# Minibinder variants against halobacterial CheW

The binder covered a surface of the halobacterial chemotaxis protein CheW where hydrophobic side chains, several of them on strands, lay among acidic residues and loops. The 93-residue minibinder met this surface mainly through its third and fourth helices. Nothing was measured: all structures and effects on binding were computed.

Target sequence: MSQATPTDTVEATGQVLEFELGPETYCVDIDYVTEIVDVGELTGLPNAPDYVRGVMDLRGRTTAIVDPKSIFDIDGTDADGQRIIVFDPEIIGDRKAAGWLVDEVRQVVKLDSDTIEAAPDGGREAVRGVINHEDDDRGFVIWVDPQAVHR

Starting binder: SFNQRSKRRLMRDQEKVFAQFSGLPEEFKRQVRELFEQFAEEMLNVPPDTPYLQKLRIAMKYVRKVKALGKKLGVKPKGLFKKLFRAMFKAIQ

Each variant was made from, and compared with, the parent sequence, meaning the best design up to that point. All mutations were in the binder.

## R64Q

R64, on helix 3, had no lasting contact with CheW. In the modelled complex, replacing it with glutamine was a strongly affinity-enhancing change, and R64Q was carried forward. Q64 rested against CheW F140. Elsewhere, binder R57 gained hydrogen bonds to CheW Y26 and the F72 backbone, and binder Y52 bonded to the CheW A118 backbone, although binder Q54 and K82 lost some contact. A shorter, neutral side chain may have let helix 3 settle more favorably.

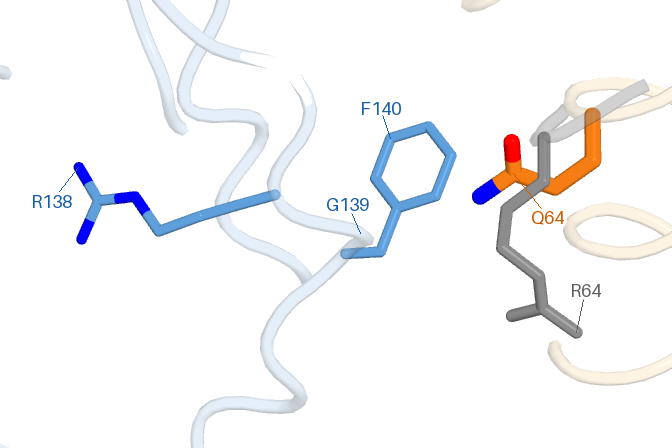
R64Q near CheW R138, G139 and F140, with the old side chain gray, the new one orange and target residues blue. Only one of the repeated predictions is pictured each time, with dashes for its possible hydrogen bonds; the text goes by what most predictions agree on, which may be fewer bonds.

## R57H

R57, on helix 3, formed a salt bridge with CheW E24 and hydrogen bonds to CheW Y26 and the F72 backbone. The prediction for histidine here was strongly affinity-reducing, so the parent sequence stood. The variant could not be placed reliably on CheW. Histidine, shorter and mostly uncharged, probably could not sustain arginine's polar network.

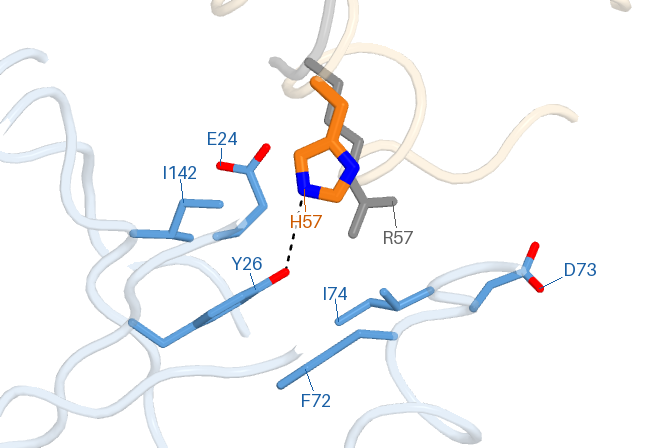
R57H with CheW E24, Y26, F72 and neighboring residues.

## R57V

Valine replaced the same arginine, which linked CheW E24, Y26 and F72. Against the parent sequence, R57V ranked far lower for predicted binding and was dropped. No trustworthy arrangement of the complex emerged, but a small hydrocarbon side chain offers neither charge nor hydrogen bond donors, a likely cause.

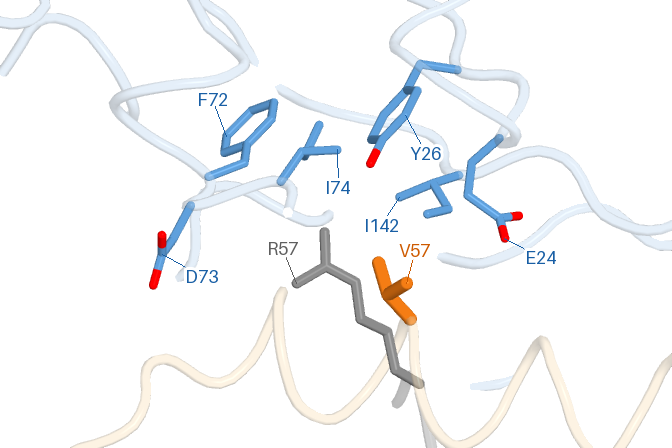
R57V with CheW E24, Y26, F72 and neighboring residues.

## Y52F

Y52, on helix 3, hydrogen bonded to the CheW A118 backbone and lay against CheW P120, E125 and V127. Phenylalanine was predicted to be an affinity-enhancing change, and Y52F joined R64Q in the parent sequence. F52 touched CheW A119, P120 and V127. Among other shifts, binder F85 reached CheW V130, while binder K71 lost its salt bridge to CheW D137. This largely nonpolar patch may have suited a plain ring better than a hydroxyl that had to shed water to bond.

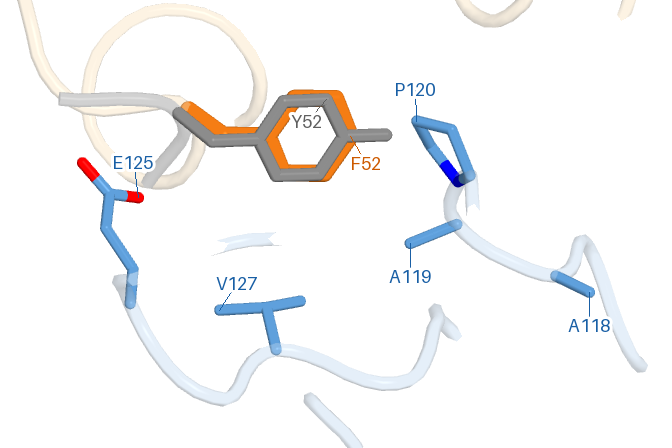
Y52F beside CheW A118, A119, P120, E125 and V127.

## R57A

In the updated parent sequence, R57 still paired with CheW E24 and bonded to CheW Y26 and F72. Alanine here was computed to be strongly affinity-reducing and was not kept. A57 made no persistent contact, and binder K67's new contacts with CheW H133 and D136 evidently did not compensate. Because alanine adds no bulk, the result pointed to lost arginine interactions rather than crowding.

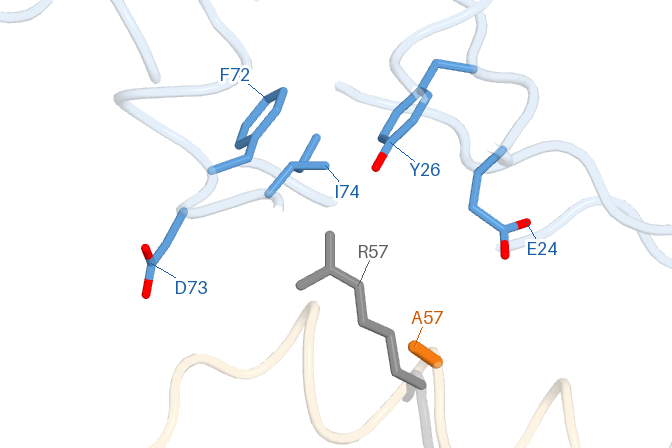
R57A with CheW E24, Y26, F72, D73 and I74.

## L53Y

L53, on helix 3, sat against the hydrophobic cluster of CheW F72, V127 and I142. The tyrosine variant ranked far below the parent sequence for predicted binding and was set aside. Y53 hydrogen bonded to the CheW I71 backbone and touched CheW F72 and D73, but no longer V127 or I142. The larger, polar-tipped ring probably could not fit where leucine had.

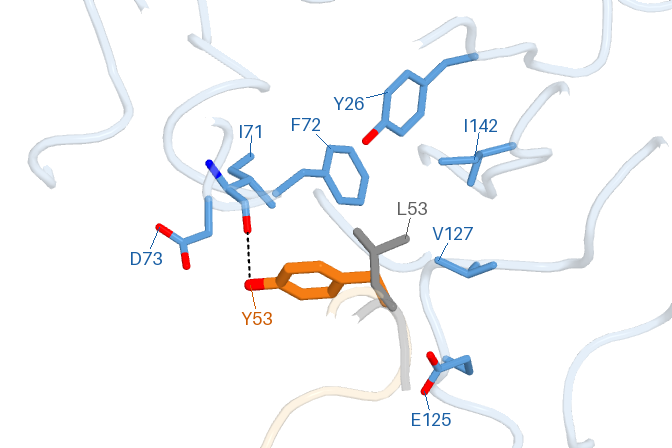
L53Y among CheW I71, F72, D73, V127 and I142.

## R57W

Tryptophan took the place of R57, the partner of CheW E24, Y26 and F72. This was a strongly affinity-reducing change in the prediction, leaving the parent sequence unchanged. The binder's position was too uncertain for contacts to be read. Taken with histidine, valine and alanine, the result suggested that size could not substitute for arginine's reach, charge and hydrogen bonding.

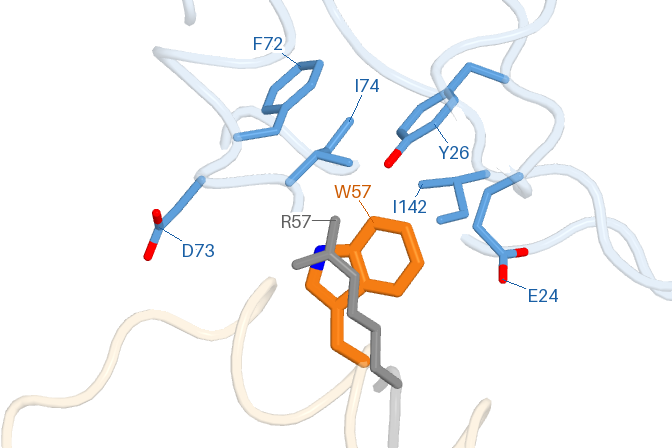
R57W with CheW E24, Y26, F72 and neighboring residues.

## F89Y

F89, on helix 4, covered CheW E117, A118, A119 and V130. The prediction for tyrosine was roughly affinity-neutral, and phenylalanine stayed. Y89 kept most of that packing and added hydrogen bonds to the backbone of CheW E117, A118 and A119. These may only have repaid the cost of removing the hydroxyl from water.

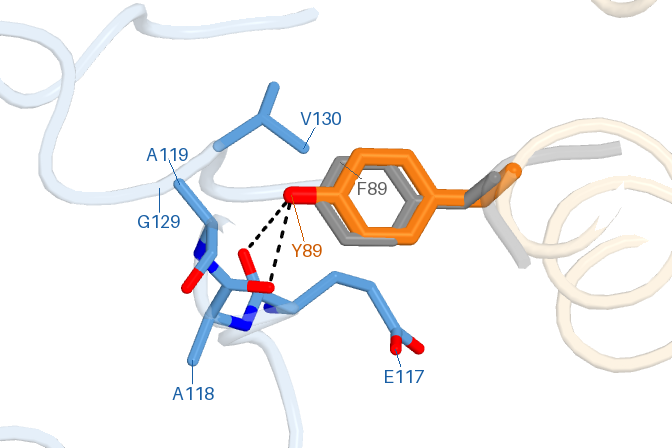
F89Y beside CheW E117, A118, A119, G129 and V130.

## R86M

R86, on helix 4, lay along CheW E117 and formed a salt bridge with it. Compared with the parent sequence, the methionine variant ranked much lower for modelled binding and was discarded. M86 still touched that glutamate but could not pair with its charge, which suggested that the salt bridge was the valuable part of the contact.

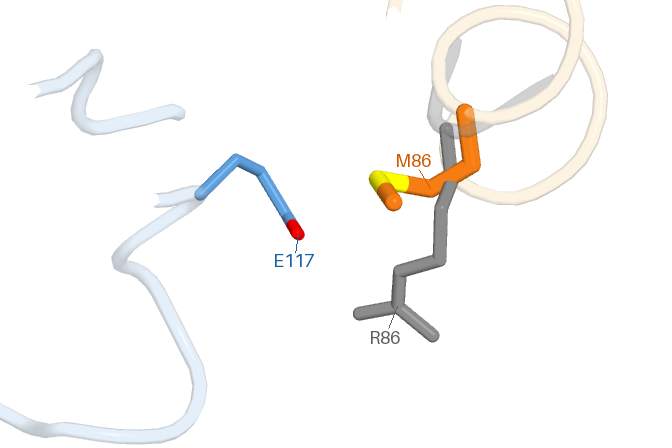
R86M next to CheW E117.

## V63S

V63, on helix 3, leaned on CheW F140. Serine was an affinity-enhancing change in the computed complex, and the parent sequence became R64Q+Y52F+V63S. S63 touched the same ring and found no new partner, so the contacts did not explain the gain.

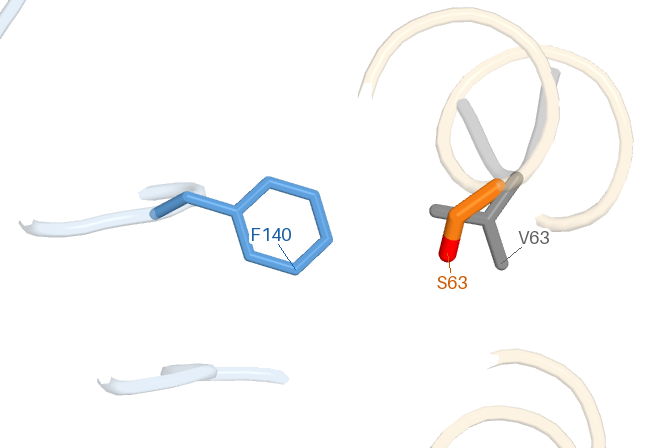
V63S next to CheW F140.

## F89Q

Glutamine replaced the F89 ring that lay over CheW E117, A118, A119 and V130. The mutation was predicted to be affinity-reducing and was not adopted. Q89 hydrogen bonded to the CheW A118 backbone but lost the packing. Since tyrosine had been tolerated, a broad aromatic face seemed to matter more here than hydrogen bonding.

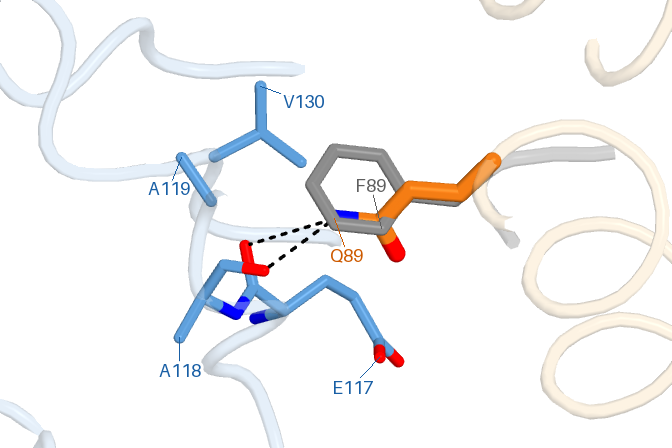
F89Q beside CheW E117, A118, A119 and V130.

## G79R

G79, in the loop before helix 4, had no stable contact with CheW. The arginine variant ranked about level with the parent sequence for predicted binding, so glycine remained. R79 found no regular partner either, although binder K78 now touched CheW D135. An added positive charge apparently offered little without an acid to pair with.

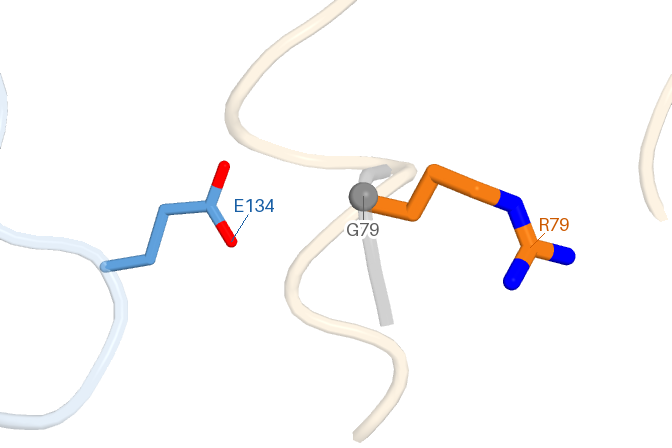
G79R near CheW E134.

## Q93V

Q93, at the binder's C terminus, rested on CheW P120. Valine was an essentially affinity-neutral change in the model and was not carried forward. V93 kept the proline contact, while binder F52, K67 and F85 gained contacts with CheW P120, E134 and N132, respectively. Packing at this chain end seemingly did not depend on the amide.

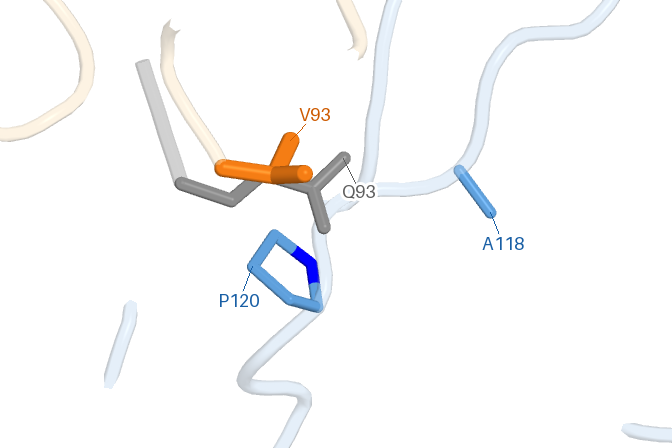
Q93V beside CheW A118 and P120.

## F85H

F85, on helix 4, spanned CheW E117, V130 and F140. The computed effect of histidine was affinity-reducing, and phenylalanine was retained. Of those partners, H85 kept only F140. The smaller, more polar ring probably covered the hydrophobic strand surface less well.

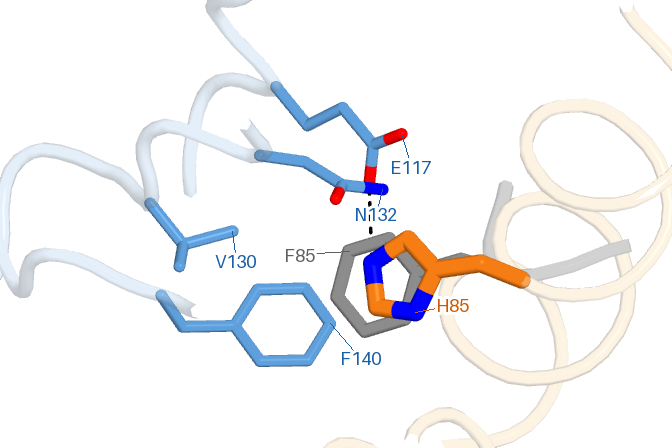
F85H among CheW E117, V130, N132 and F140.

## K16E

K16, on helix 1, made no sustained contact with CheW, and glutamate reversed its charge. Benchmarked against the parent sequence, the variant ranked about equally for predicted binding and was not taken up. E16 also stayed clear of the target, presumably too distant for its charge to matter.

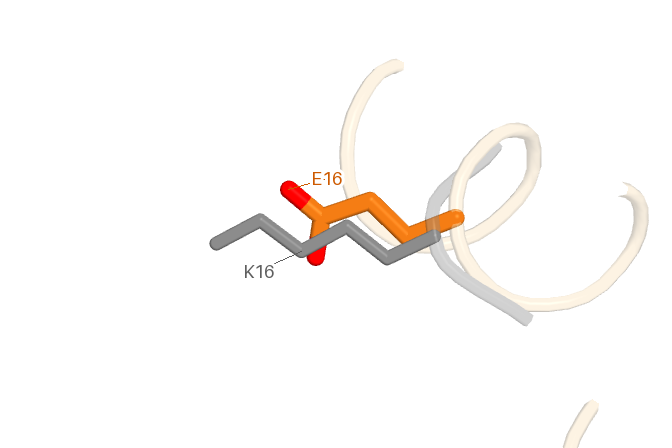
K16E, with no CheW residue near enough to be drawn.

## K82H

K82, on helix 4, hydrogen bonded to the CheW D114 backbone. Histidine was predicted to be a roughly affinity-neutral change, so lysine stayed. H82 exchanged that bond for packing against CheW T115 and N132 and hydrogen bonds to CheW E117 and N132, while its backbone bonded to CheW N132 and D135. Binder S63 also bonded to CheW E134. These mostly polar additions may simply have replaced comparable interactions with water.

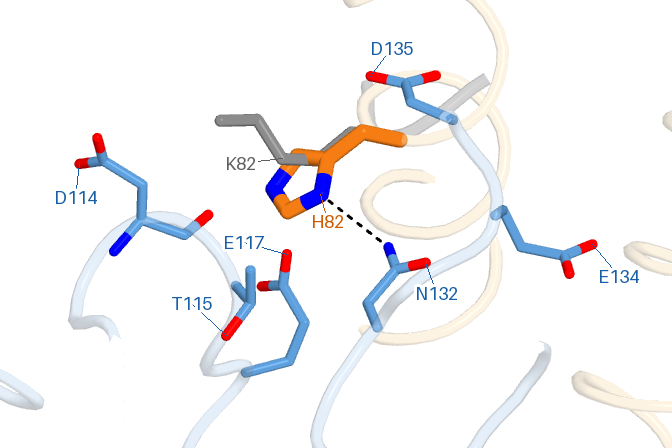
K82H among CheW D114, T115, E117, N132, E134 and D135.

## R64Q+Y52F+V63S

The best design overall carried R64Q+Y52F+V63S. It ranked far above the starting binder for predicted binding, and its interface was modelled with confidence.

Final binder: SFNQRSKRRLMRDQEKVFAQFSGLPEEFKRQVRELFEQFAEEMLNVPPDTPFLQKLRIAMKYSQKVKALGKKLGVKPKGLFKKLFRAMFKAIQ

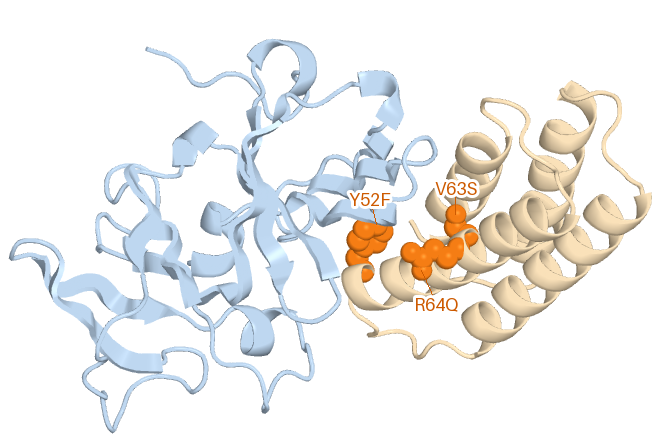
The whole final complex, with CheW pale blue, the binder pale orange and the side chains changed by R64Q+Y52F+V63S as orange spheres.

## What CheW wanted from a binder

The predictions favored hydrophobic packing flanked by arginines paired with target glutamates. Binder R57 engaged CheW E24, Y26 and the F72 backbone, and binder R86 paired with CheW E117. For packing, they favored leucine at binder position 53 against CheW F72, V127 and I142, phenylalanine at 85 over CheW V130 and F140, and phenylalanine or tyrosine at 89. Binder L56 and M60 also lay on this surface but were never varied.

Along helix 3, the predictions preferred phenylalanine to tyrosine at 52 and, beside CheW F140, serine to valine at 63 and glutamine to arginine at 64. Binder positions 16, 79, 82 and 93 tolerated the substitutions tried. The predictions argued against replacing R57 or R86, putting a bulky polar ring at 53, or giving up aromatic packing at 85 or 89 for a more polar side chain. Extra hydrogen bonds alone were no reliable sign of tighter predicted binding.